Interviewer: How does a nanobody hold on to a mostly helical surface where oily aromatic rings lie beside acidic and amide side chains? That is the problem posed by this HMG box domain-containing protein from Gigasporaceae.

The target sequence, possibly a single domain: MDMNTKREVDNFVSHLENPVIFPGIFQLDINSYIRPLQHKINIKQTNRKQFTAYDLLKKRVTEEGRIINVTNGYVISQSTNKIWQNMSFDQKNVFVDYAREIRSSIRN

The starting nanobody: QLQLVESGGGLVQAGGSMRLSCAASGTFHSYWMGWHRQAPGKQRELVAKINIFGTIYDDSVKGRFTISRDNTKNTVYLQMNSLKVEDTAVYYCAAKSLGAGEFAYWGQGTQVTVSS

Modelled complex:
């Protein structure tokens, strides 16, 4: 990773961890995942993808990045990794619970 | 679908204390959990709510009531101290997803009666 990209990752992580921004990362509209996947099932696409807690966090990080024009895929992925590593057990469990609810809704 | 069951209500003397419990059917890390109350002839009002980041209280109960949670028991509590006659109401446990605007899941309610 070059030094400019490392700096961009560090800056984005600092932005996301701002106390004004950080709680909003945990707000996920699970219907935005359920409806597209239900549609794919309805048109008989055979691929099923299990949603992970990490994937859901990455979606939120991606959305926050778009607001401030941080869209580089590597920056998004590395920033998500750093945020995930810094999250407490209870914070990680927010996304674990989301993933469980999505999987339950699709399989039923 | 999160199911909620309240317990712990009853009759108490003014100045007394009471703890309400709300058993949830599953984990609730991704939820605001809240207590609402409805006195006779009044609209239902938020008393307190809690999520993984903190708590919010109605001004009328600040300093007297404490909301808390036990994630290992899937239970939310409302500790009510220095009870007043005007705290008399049916108390409801409720939940909404962190991103939702309105509480969507409700318990059956438990009566709290504060006598002078």
């Amino acid at each position: 990773m070059d030094m400019n990209t490392k700096r961009e990752v560090d800056n984005f992580v600092s932005h996301l961890e701002n106390p004004v921004i950080f709680p909003g990362i945990f707000q996920l509209d699970i219907n935005s995942y359920i409806r597209p996947l239900q549609h794919k099932i309805n048109i008989k696409q055979t691929n099923r993808k299990q949603f992970t807690a990490y994937d859901l966090l990455k979606k939120r990080v991606t959305e926050e990045g778009r607001i401030i024009n941080v869209t580089n895929g590597y920056v998004i992925s590395q920033s998500t990794n750093k945020i995930w590593q810094n999250m407490s057990f209870d914070q990680k469990n927010v996304f674990v619970d989301y993933a469980r609810e999505i999987r339950s809704s699709i399989r039923n | 679908q999160l199911q909620l069951v309240e317990s712990g209500g009853g009759l108490v003397q003014a100045g007394g204390s009471m703890r309400l419990s709300c058993a949830a059917s599953g984990t609730f890390h991704s939820y605001w959990m809240g207590w609402h109350r409805q006195a006779p002839g009044k609209q239902r009002e938020l008393v307190a709510k809690i999520n993984i980041f903190g708590t919010i209280y109605d001004d009328s109960v600040k300093g007297r009531f404490t909301i808390s949670r036990d994630n290992t028991k899937n239970t939310v509590y409302l500790q009510m101290n220095s009870l007043k006659v005007e705290d008399t109401a049916v108390y409801y446990c409720a939940a909404k997803s962190l991103g939702a605007g309105e509480f969507a899941y409700w318990g059956q309610g438990t009566q709290v009666t504060v006598s002078s």

Designer: It has to cover the rings without stranding polar groups away from water. All structures and outcomes here are computed predictions, with nothing measured at the bench. Numbering runs sequentially along each chain, not by an antibody scheme, and substitutions are always in the binder.

Interviewer: In CDR1, Ser30 rests on target Tyr98. In CDR2, Phe53 covers target Phe22, Pro23 and Phe26, while CDR3's Gly99 grazes target Gln27. What do Ser30→Arg, Phe53→Tyr and Gly99→Ser do?

Designer: Predicted binding is greatly reduced, and no reliable pose emerges. Arginine may crowd the target's ring, or tyrosine may bury a hydroxyl in an oily patch, but the effects can't be separated.

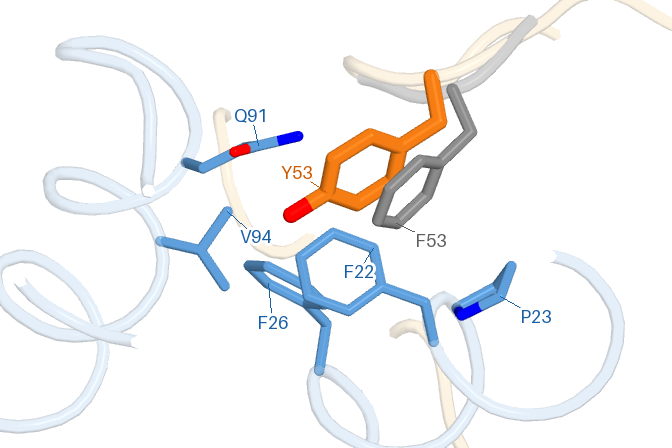
Phe53→Tyr overlaid on the earlier pose, with the old side chain gray, the new one orange, and target residues, including Phe22, Pro23 and Phe26, blue. Only one of the repeated predictions is pictured each time, with dashes for its possible hydrogen bonds; only those that persist from model to model count as bonds in the text.

Interviewer: What about Phe28→Glu with Gly99→Asn? The old residues only brush target Asp97 and Gln27, respectively.

Designer: The pair sharply reduces predicted binding, leaving the placement uncertain. A light contact still has neighbours, and glutamate could be repelled by the target's aspartate.

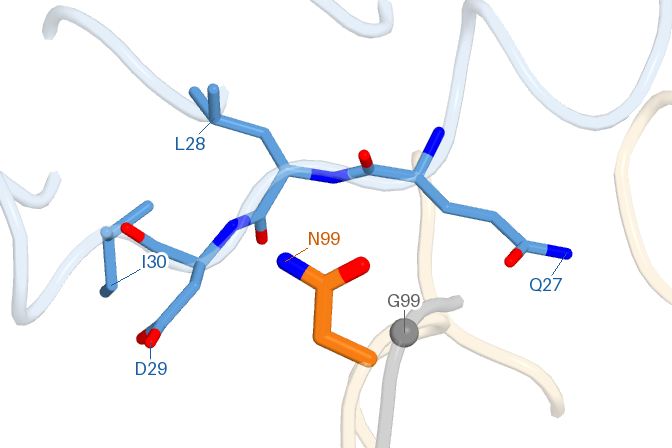
Gly99→Asn on the earlier pose, near target Gln27, Leu28, Asp29 and Ile30.

Interviewer: Binder Thr27 hydrogen-bonds to target Asp97, Ile52 lies against target Phe26, Gln91 and Val94, and Leu98 shares that Phe26. How do Thr27→Asn, Ile52→Phe and Leu98→Ile fare?

Designer: Predicted binding is much reduced, with no dependable contacts to read. The ring at binder position 52 may be too bulky to sit against the helix.

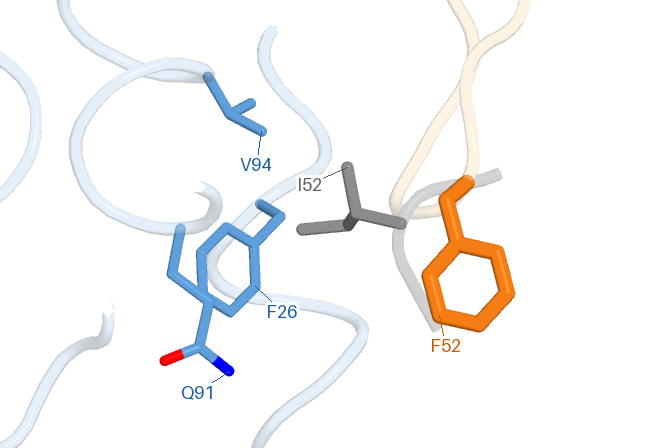
Ile52→Phe beside target Phe26, Gln91 and Val94.

Interviewer: Binder His29 nestles among target Asp90, Asn93, Val94 and Asp97, hydrogen-bonding to the last. Suppose His29→Gly comes with Gly99→Lys, beside target Gln27?

Designer: That reduces predicted binding, and the pose is unresolved. Glycine removes the imidazole ring and loosens the backbone, which plausibly costs CDR1 its seat, though lysine may contribute.

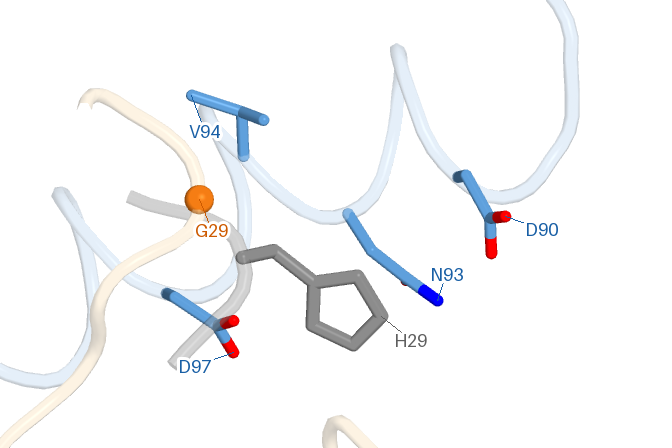
His29→Gly with target Asp90, Asn93, Val94 and Asp97.

Interviewer: And His29→Arg, Ile52→Glu and Leu98→Tyr, changing residues that together cover target Val94 and Phe26?

Designer: There is a large reduction in predicted binding, without a trustworthy pose. Glutamate is a reasonable suspect, since it would give up water to lie on a largely nonpolar surface.

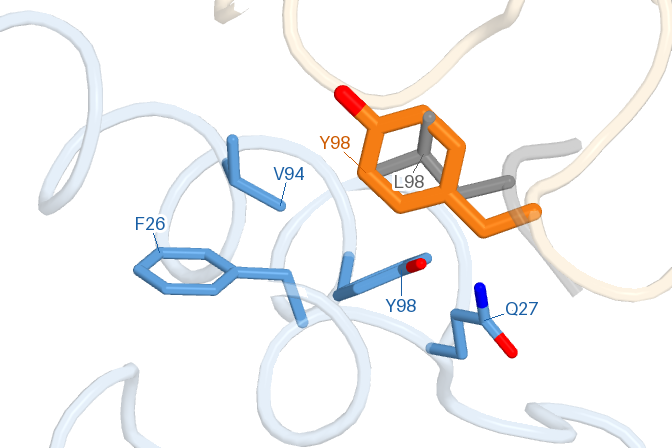
Leu98→Tyr placed on the earlier pose, with target Phe26, Gln27, Val94 and Tyr98.

Interviewer: Another variant combines His29→Asn, Ile52→Glu and Gly99→Arg. The first two old residues share target Val94, and the glycine skims target Gln27.

Designer: Predicted binding is again strongly reduced, and the complex is poorly defined. Asparagine can hydrogen-bond but offers less packing surface than histidine. The glutamate remains suspect, though it isn't isolated.

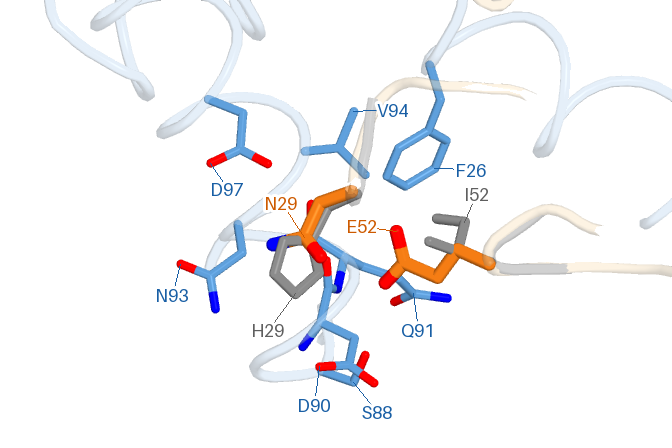
His29→Asn and Ile52→Glu on the earlier pose, near target Phe26, Asp90, Val94 and Asp97.

Interviewer: Take Phe28→Tyr, Phe53→Arg and Leu98→Tyr. The first site borders target Asp97, and the others both press on target Phe26.

Designer: Together they reduce predicted binding severely. No clear pose results, but adding a charge and a hydroxyl around the target's phenylalanines probably spoils their nonpolar cover.

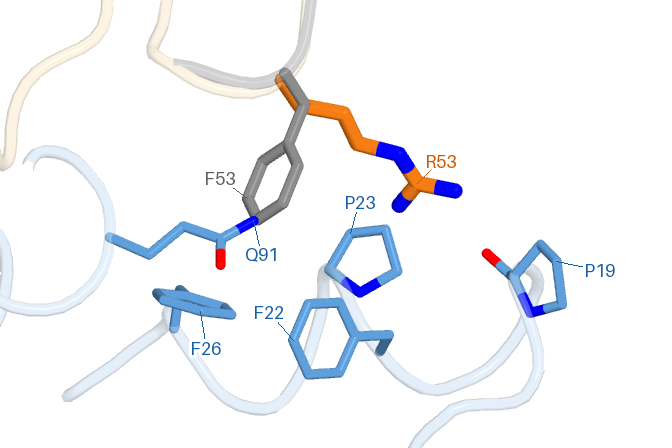
Phe53→Arg overlaid on the earlier pose, among target Pro19, Phe22, Pro23 and Phe26.

Interviewer: What happens with Ser30→Ala and Ile52→Val? Serine meets target Tyr98, and isoleucine meets target Phe26, Gln91 and Val94.

Designer: Predicted binding is greatly improved, and both substitutions carry forward in the best design so far. Ala30 still rests on target Tyr98. Val52 keeps target Gln91 and Val94 while trading Phe26 for Asp90. Dropping a hydroxyl may suit the aromatic neighbour, and the shorter valine may let CDR2 settle against the helix. Either or both could be responsible.

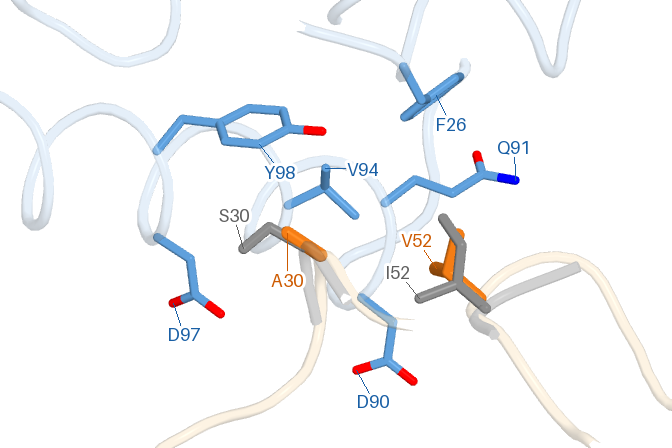
Ile52→Val and Ser30→Ala with target Phe26, Asp90, Gln91, Val94 and Tyr98.

Interviewer: From there, consider Thr27→Ser, at the hydrogen bond to target Asp97, and Val52→Tyr, against target Asp90, Gln91 and Val94.

Designer: Predicted binding is heavily reduced, with no convincing arrangement. Serine keeps a hydroxyl, so I lean toward tyrosine overfilling the space that valine fits.

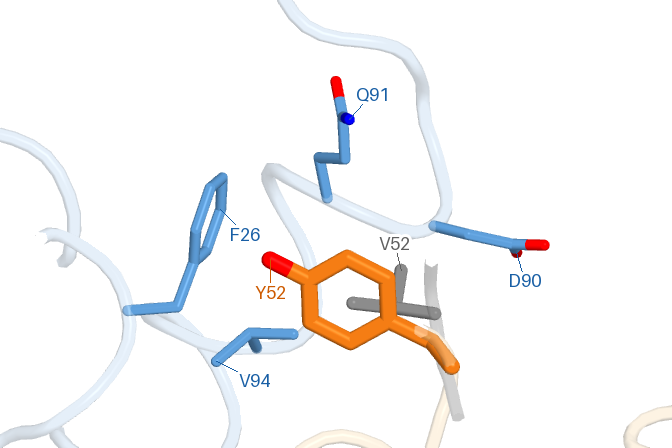
Val52→Tyr beside target Phe26, Asp90, Gln91 and Val94.

Interviewer: How about Ala30→Ser, Phe53→Asn and Leu98→Ile? All three old residues touch target rings, Tyr98 for alanine and Phe26 for the others.

Designer: The reduction in predicted binding is large, and the pose is uncertain. Asparagine is probably too small and polar to cover the phenylalanine patch, while serine reverses part of the earlier change.

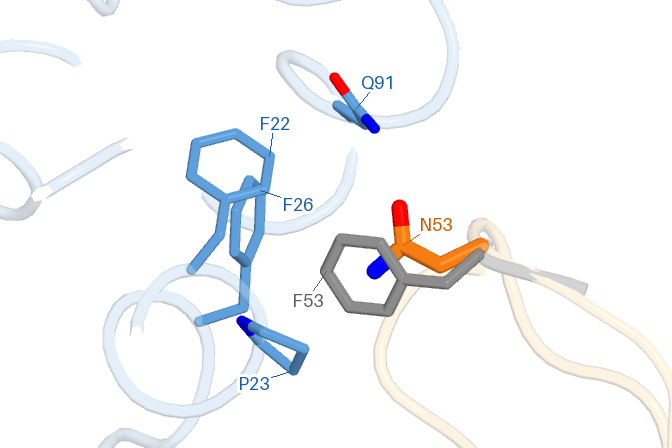
Phe53→Asn on the earlier pose, facing target Phe22, Pro23, Phe26 and Gln91.

Interviewer: And Phe53→Tyr, Leu98→Ser and Gly99→Ala, where the existing residues line target Phe26 and Gln27?

Designer: This variant has far reduced predicted binding and no settled pose. Both binder residues covering target Phe26 become more polar, which likely leaves that ring poorly matched.

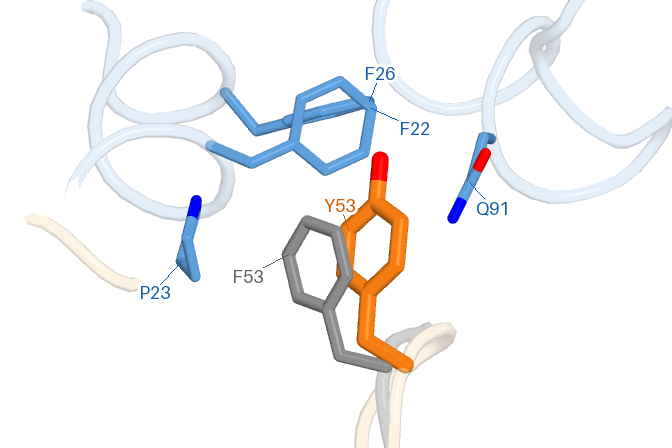
Phe53→Tyr superimposed on the earlier pose, with target Phe22, Pro23, Phe26 and Gln91.

Interviewer: Met33→Ile, Gly54→Glu and Gly101→Asp alter one residue in each CDR, none in steady contact with the target. What follows?

Designer: Predicted binding is greatly reduced. The new residues make no steady contact either, yet binder His29 loses its packing against target Asp97. The contacts don't explain why, though replacing glycines could reshape the loops.

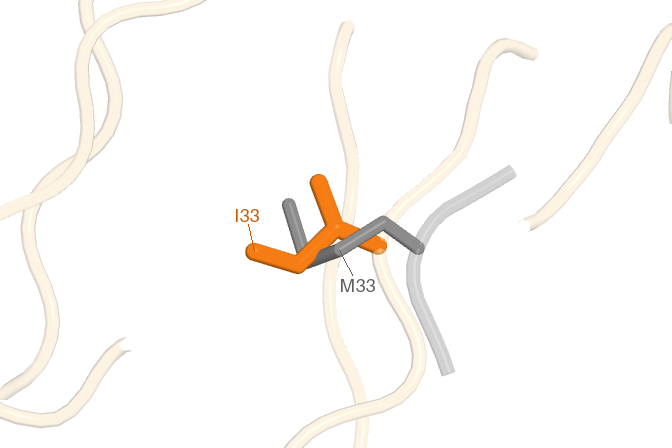
Met33→Ile, with no target residue near enough to draw.

Interviewer: What of Phe53→Leu, Ser97→Arg and Gly99→Ala? Phenylalanine covers target Phe22, Pro23 and Phe26, serine has no regular partner, and glycine just reaches target Gln27.

Designer: These improve predicted binding, and all three join the best design so far. Leu53 keeps the patch and adds target Gln91, Arg97 forms a salt bridge with target Glu101, and Ala99 sits against target Gln27. Leucine seems to preserve the oily cover while CDR3 gains a charge pair and a methyl contact, but no single substitution can take the credit.

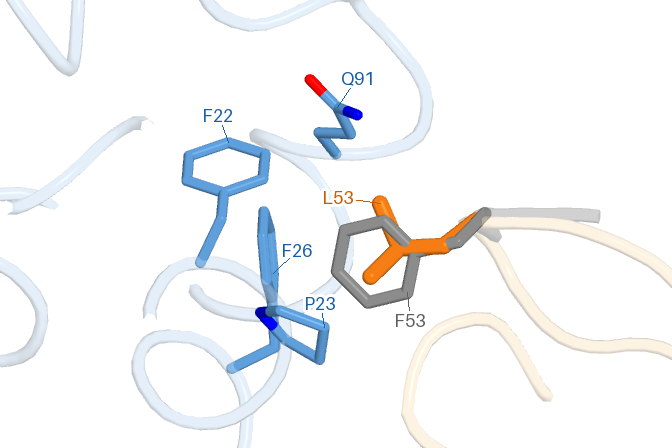
Phe53→Leu among target Phe22, Pro23, Phe26 and Gln91.

Interviewer: Then Phe28→Val, Leu53→Thr and Arg97→Lys? The old residues respectively skim target Asp97, cover the phenylalanine patch and pair with target Glu101.

Designer: Predicted binding is sharply reduced. Thr53 holds the patch but loses target Gln91, and neither Val28 nor Lys97 has a steady partner. Binder Val52 gains target Phe26 and a backbone hydrogen bond to Gln91, and binder Leu98 gains target Val94. However, target Asp97 loses its hydrogen bond with Thr27, plus its packing and backbone hydrogen bond with His29. The nanobody appears to shift at CDR1's expense.

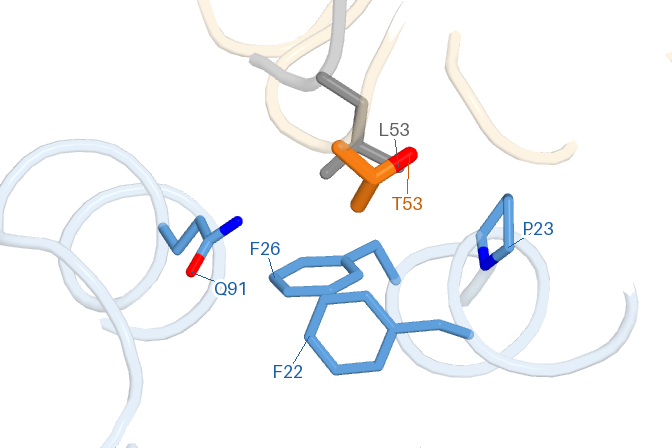
Leu53→Thr facing target Phe22, Pro23, Phe26 and Gln91.

Interviewer: Suppose Thr27→Tyr and Phe28→Lys, both beside target Asp97, accompany Val52→Lys, which lies against target Asp90, Gln91 and Val94.

Designer: That strongly reduces predicted binding and gives no reliable pose. Nearby acids may not repay burying a long lysine in valine's place, and tyrosine probably can't reproduce threonine's short hydrogen-bonding reach.

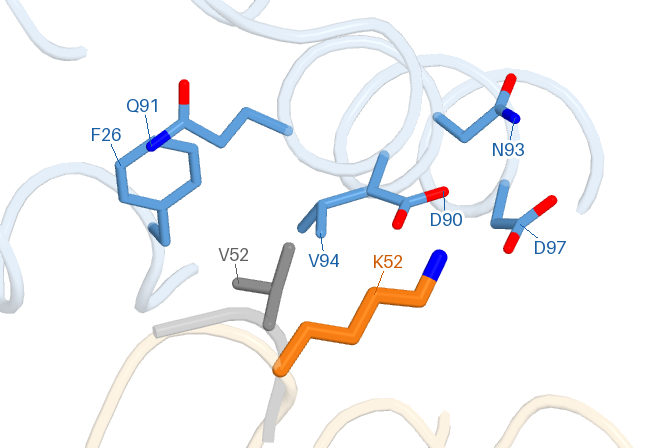
Val52→Lys near target Phe26, Asp90, Gln91 and Val94.

Interviewer: What about Phe28→Ile, Met33→Ile and Gly54→Glu? Only the phenylalanine has a contact, a faint one with target Asp97.

Designer: Predicted binding is essentially unchanged, so these aren't kept. Neither isoleucine engages the target steadily, Glu54 brushes target Pro23, and binder His29 loses its backbone hydrogen bond to target Asp97. Since Met33→Ile and Gly54→Glu are tolerated here, Gly101→Asp may explain the earlier reduction, although the surrounding sequence differs.

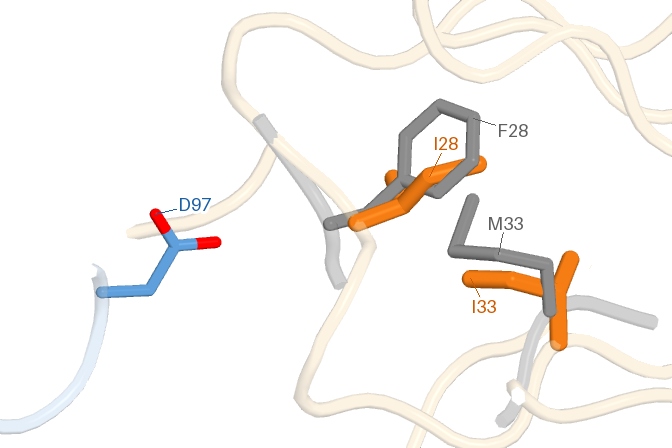
Phe28→Ile and Met33→Ile with target Asp97.

Interviewer: Consider Thr27→Asp, Ala30→Met and Leu53→Ile, at the contacts with target Asp97, Tyr98 and the phenylalanine patch, respectively.

Designer: A large reduction in predicted binding follows, with the placement unresolved. Aspartate would face another acid, methionine may need too much room, and isoleucine branches closer to the backbone than leucine. Any could matter.

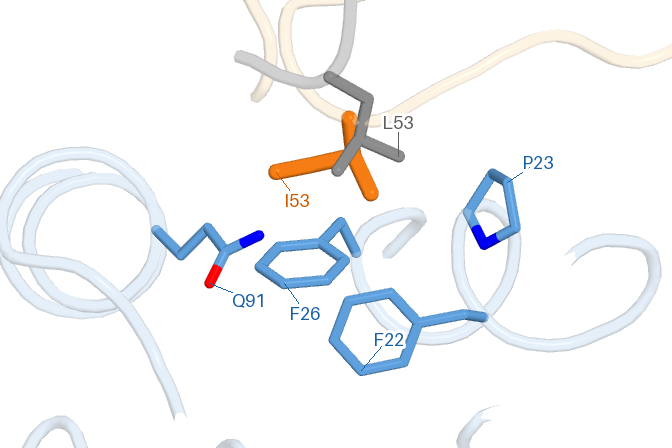
Leu53→Ile beside target Phe22, Pro23, Phe26 and Gln91.

Interviewer: And Phe28→Tyr with Leu53→Tyr? Phenylalanine grazes target Asp97, while leucine spans target Phe22, Pro23, Phe26 and Gln91.

Designer: Predicted binding is much reduced, and no pose is dependable. Every variant with tyrosine at binder position 53 fares poorly, suggesting its hydroxyl or length is unwelcome, though it always comes with other substitutions.

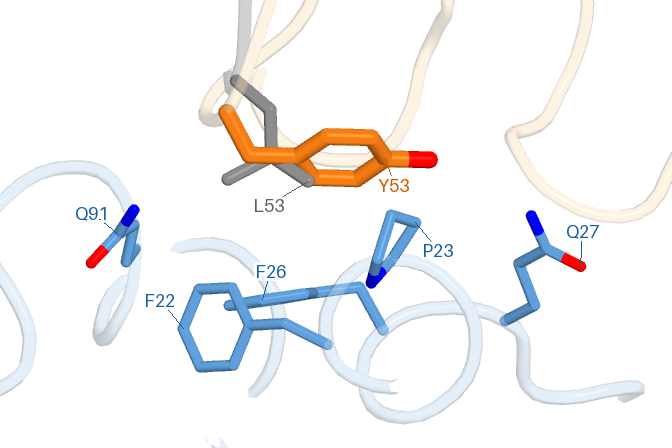
Leu53→Tyr with target Phe22, Pro23, Phe26, Gln27 and Gln91.

Interviewer: How do Ala30→Phe, Val52→Ile and Leu98→Phe compare? The current residues lean on target Tyr98, Val94 and Phe26, respectively.

Designer: They greatly reduce predicted binding, leaving no credible pose. All remain hydrophobic but grow, so crowding is the likely cause.

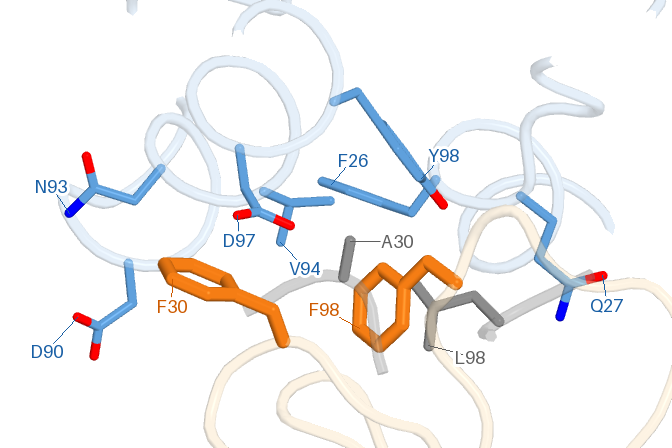
Leu98→Phe and Ala30→Phe near target Phe26, Gln27, Val94, Asp97 and Tyr98.

Interviewer: Which design ranks highest overall?

Designer: The one carrying Ser30→Ala, Ile52→Val, Phe53→Leu, Ser97→Arg and Gly99→Ala. Its predicted binding is greatly improved over the start. The interface is modelled with confidence and includes a hydrogen bond from framework Asn71 to target Asp90.

Its sequence: QLQLVESGGGLVQAGGSMRLSCAASGTFHAYWMGWHRQAPGKQRELVAKINVLGTIYDDSVKGRFTISRDNTKNTVYLQMNSLKVEDTAVYYCAAKRLAAGEFAYWGQGTQVTVSS

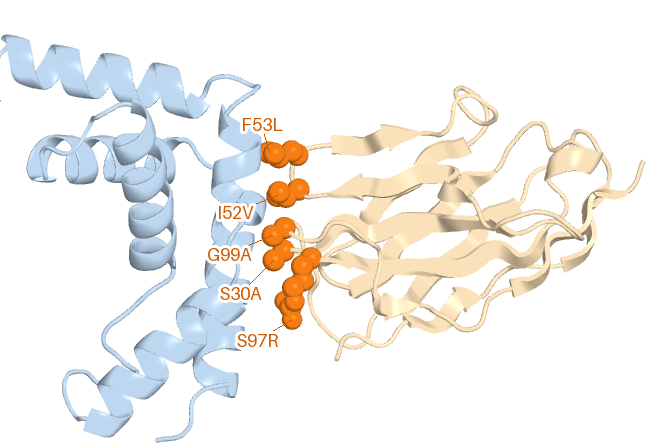
The whole final complex, with the target pale blue, the binder pale orange, and side chains that differ from the start as orange spheres.

Interviewer: So what does this target want from a binder?

Designer: The predictions favor polar partners for its acids: binder Thr27 and His29 at target Asp97, binder Asn71 at target Asp90, and binder Arg97 at target Glu101. Between those, they favor compact nonpolar side chains, with Ala30 on target Tyr98, Val52 on target Val94 and Ala99 on target Gln27. Binder Leu53 and Leu98 supply the oily cover around target Phe26.

They disfavor variants with bulk or charge at binder positions 30 and 52, polar groups at 53 and 98, an acid beside target Asp97, or loss of binder His29. Even loop residues outside the contact surface deserve care. Because the substitutions come in groups, these preferences are inferences, but together they point to modest hydrophobic side chains bordered by well-placed hydrogen bonds and a salt bridge.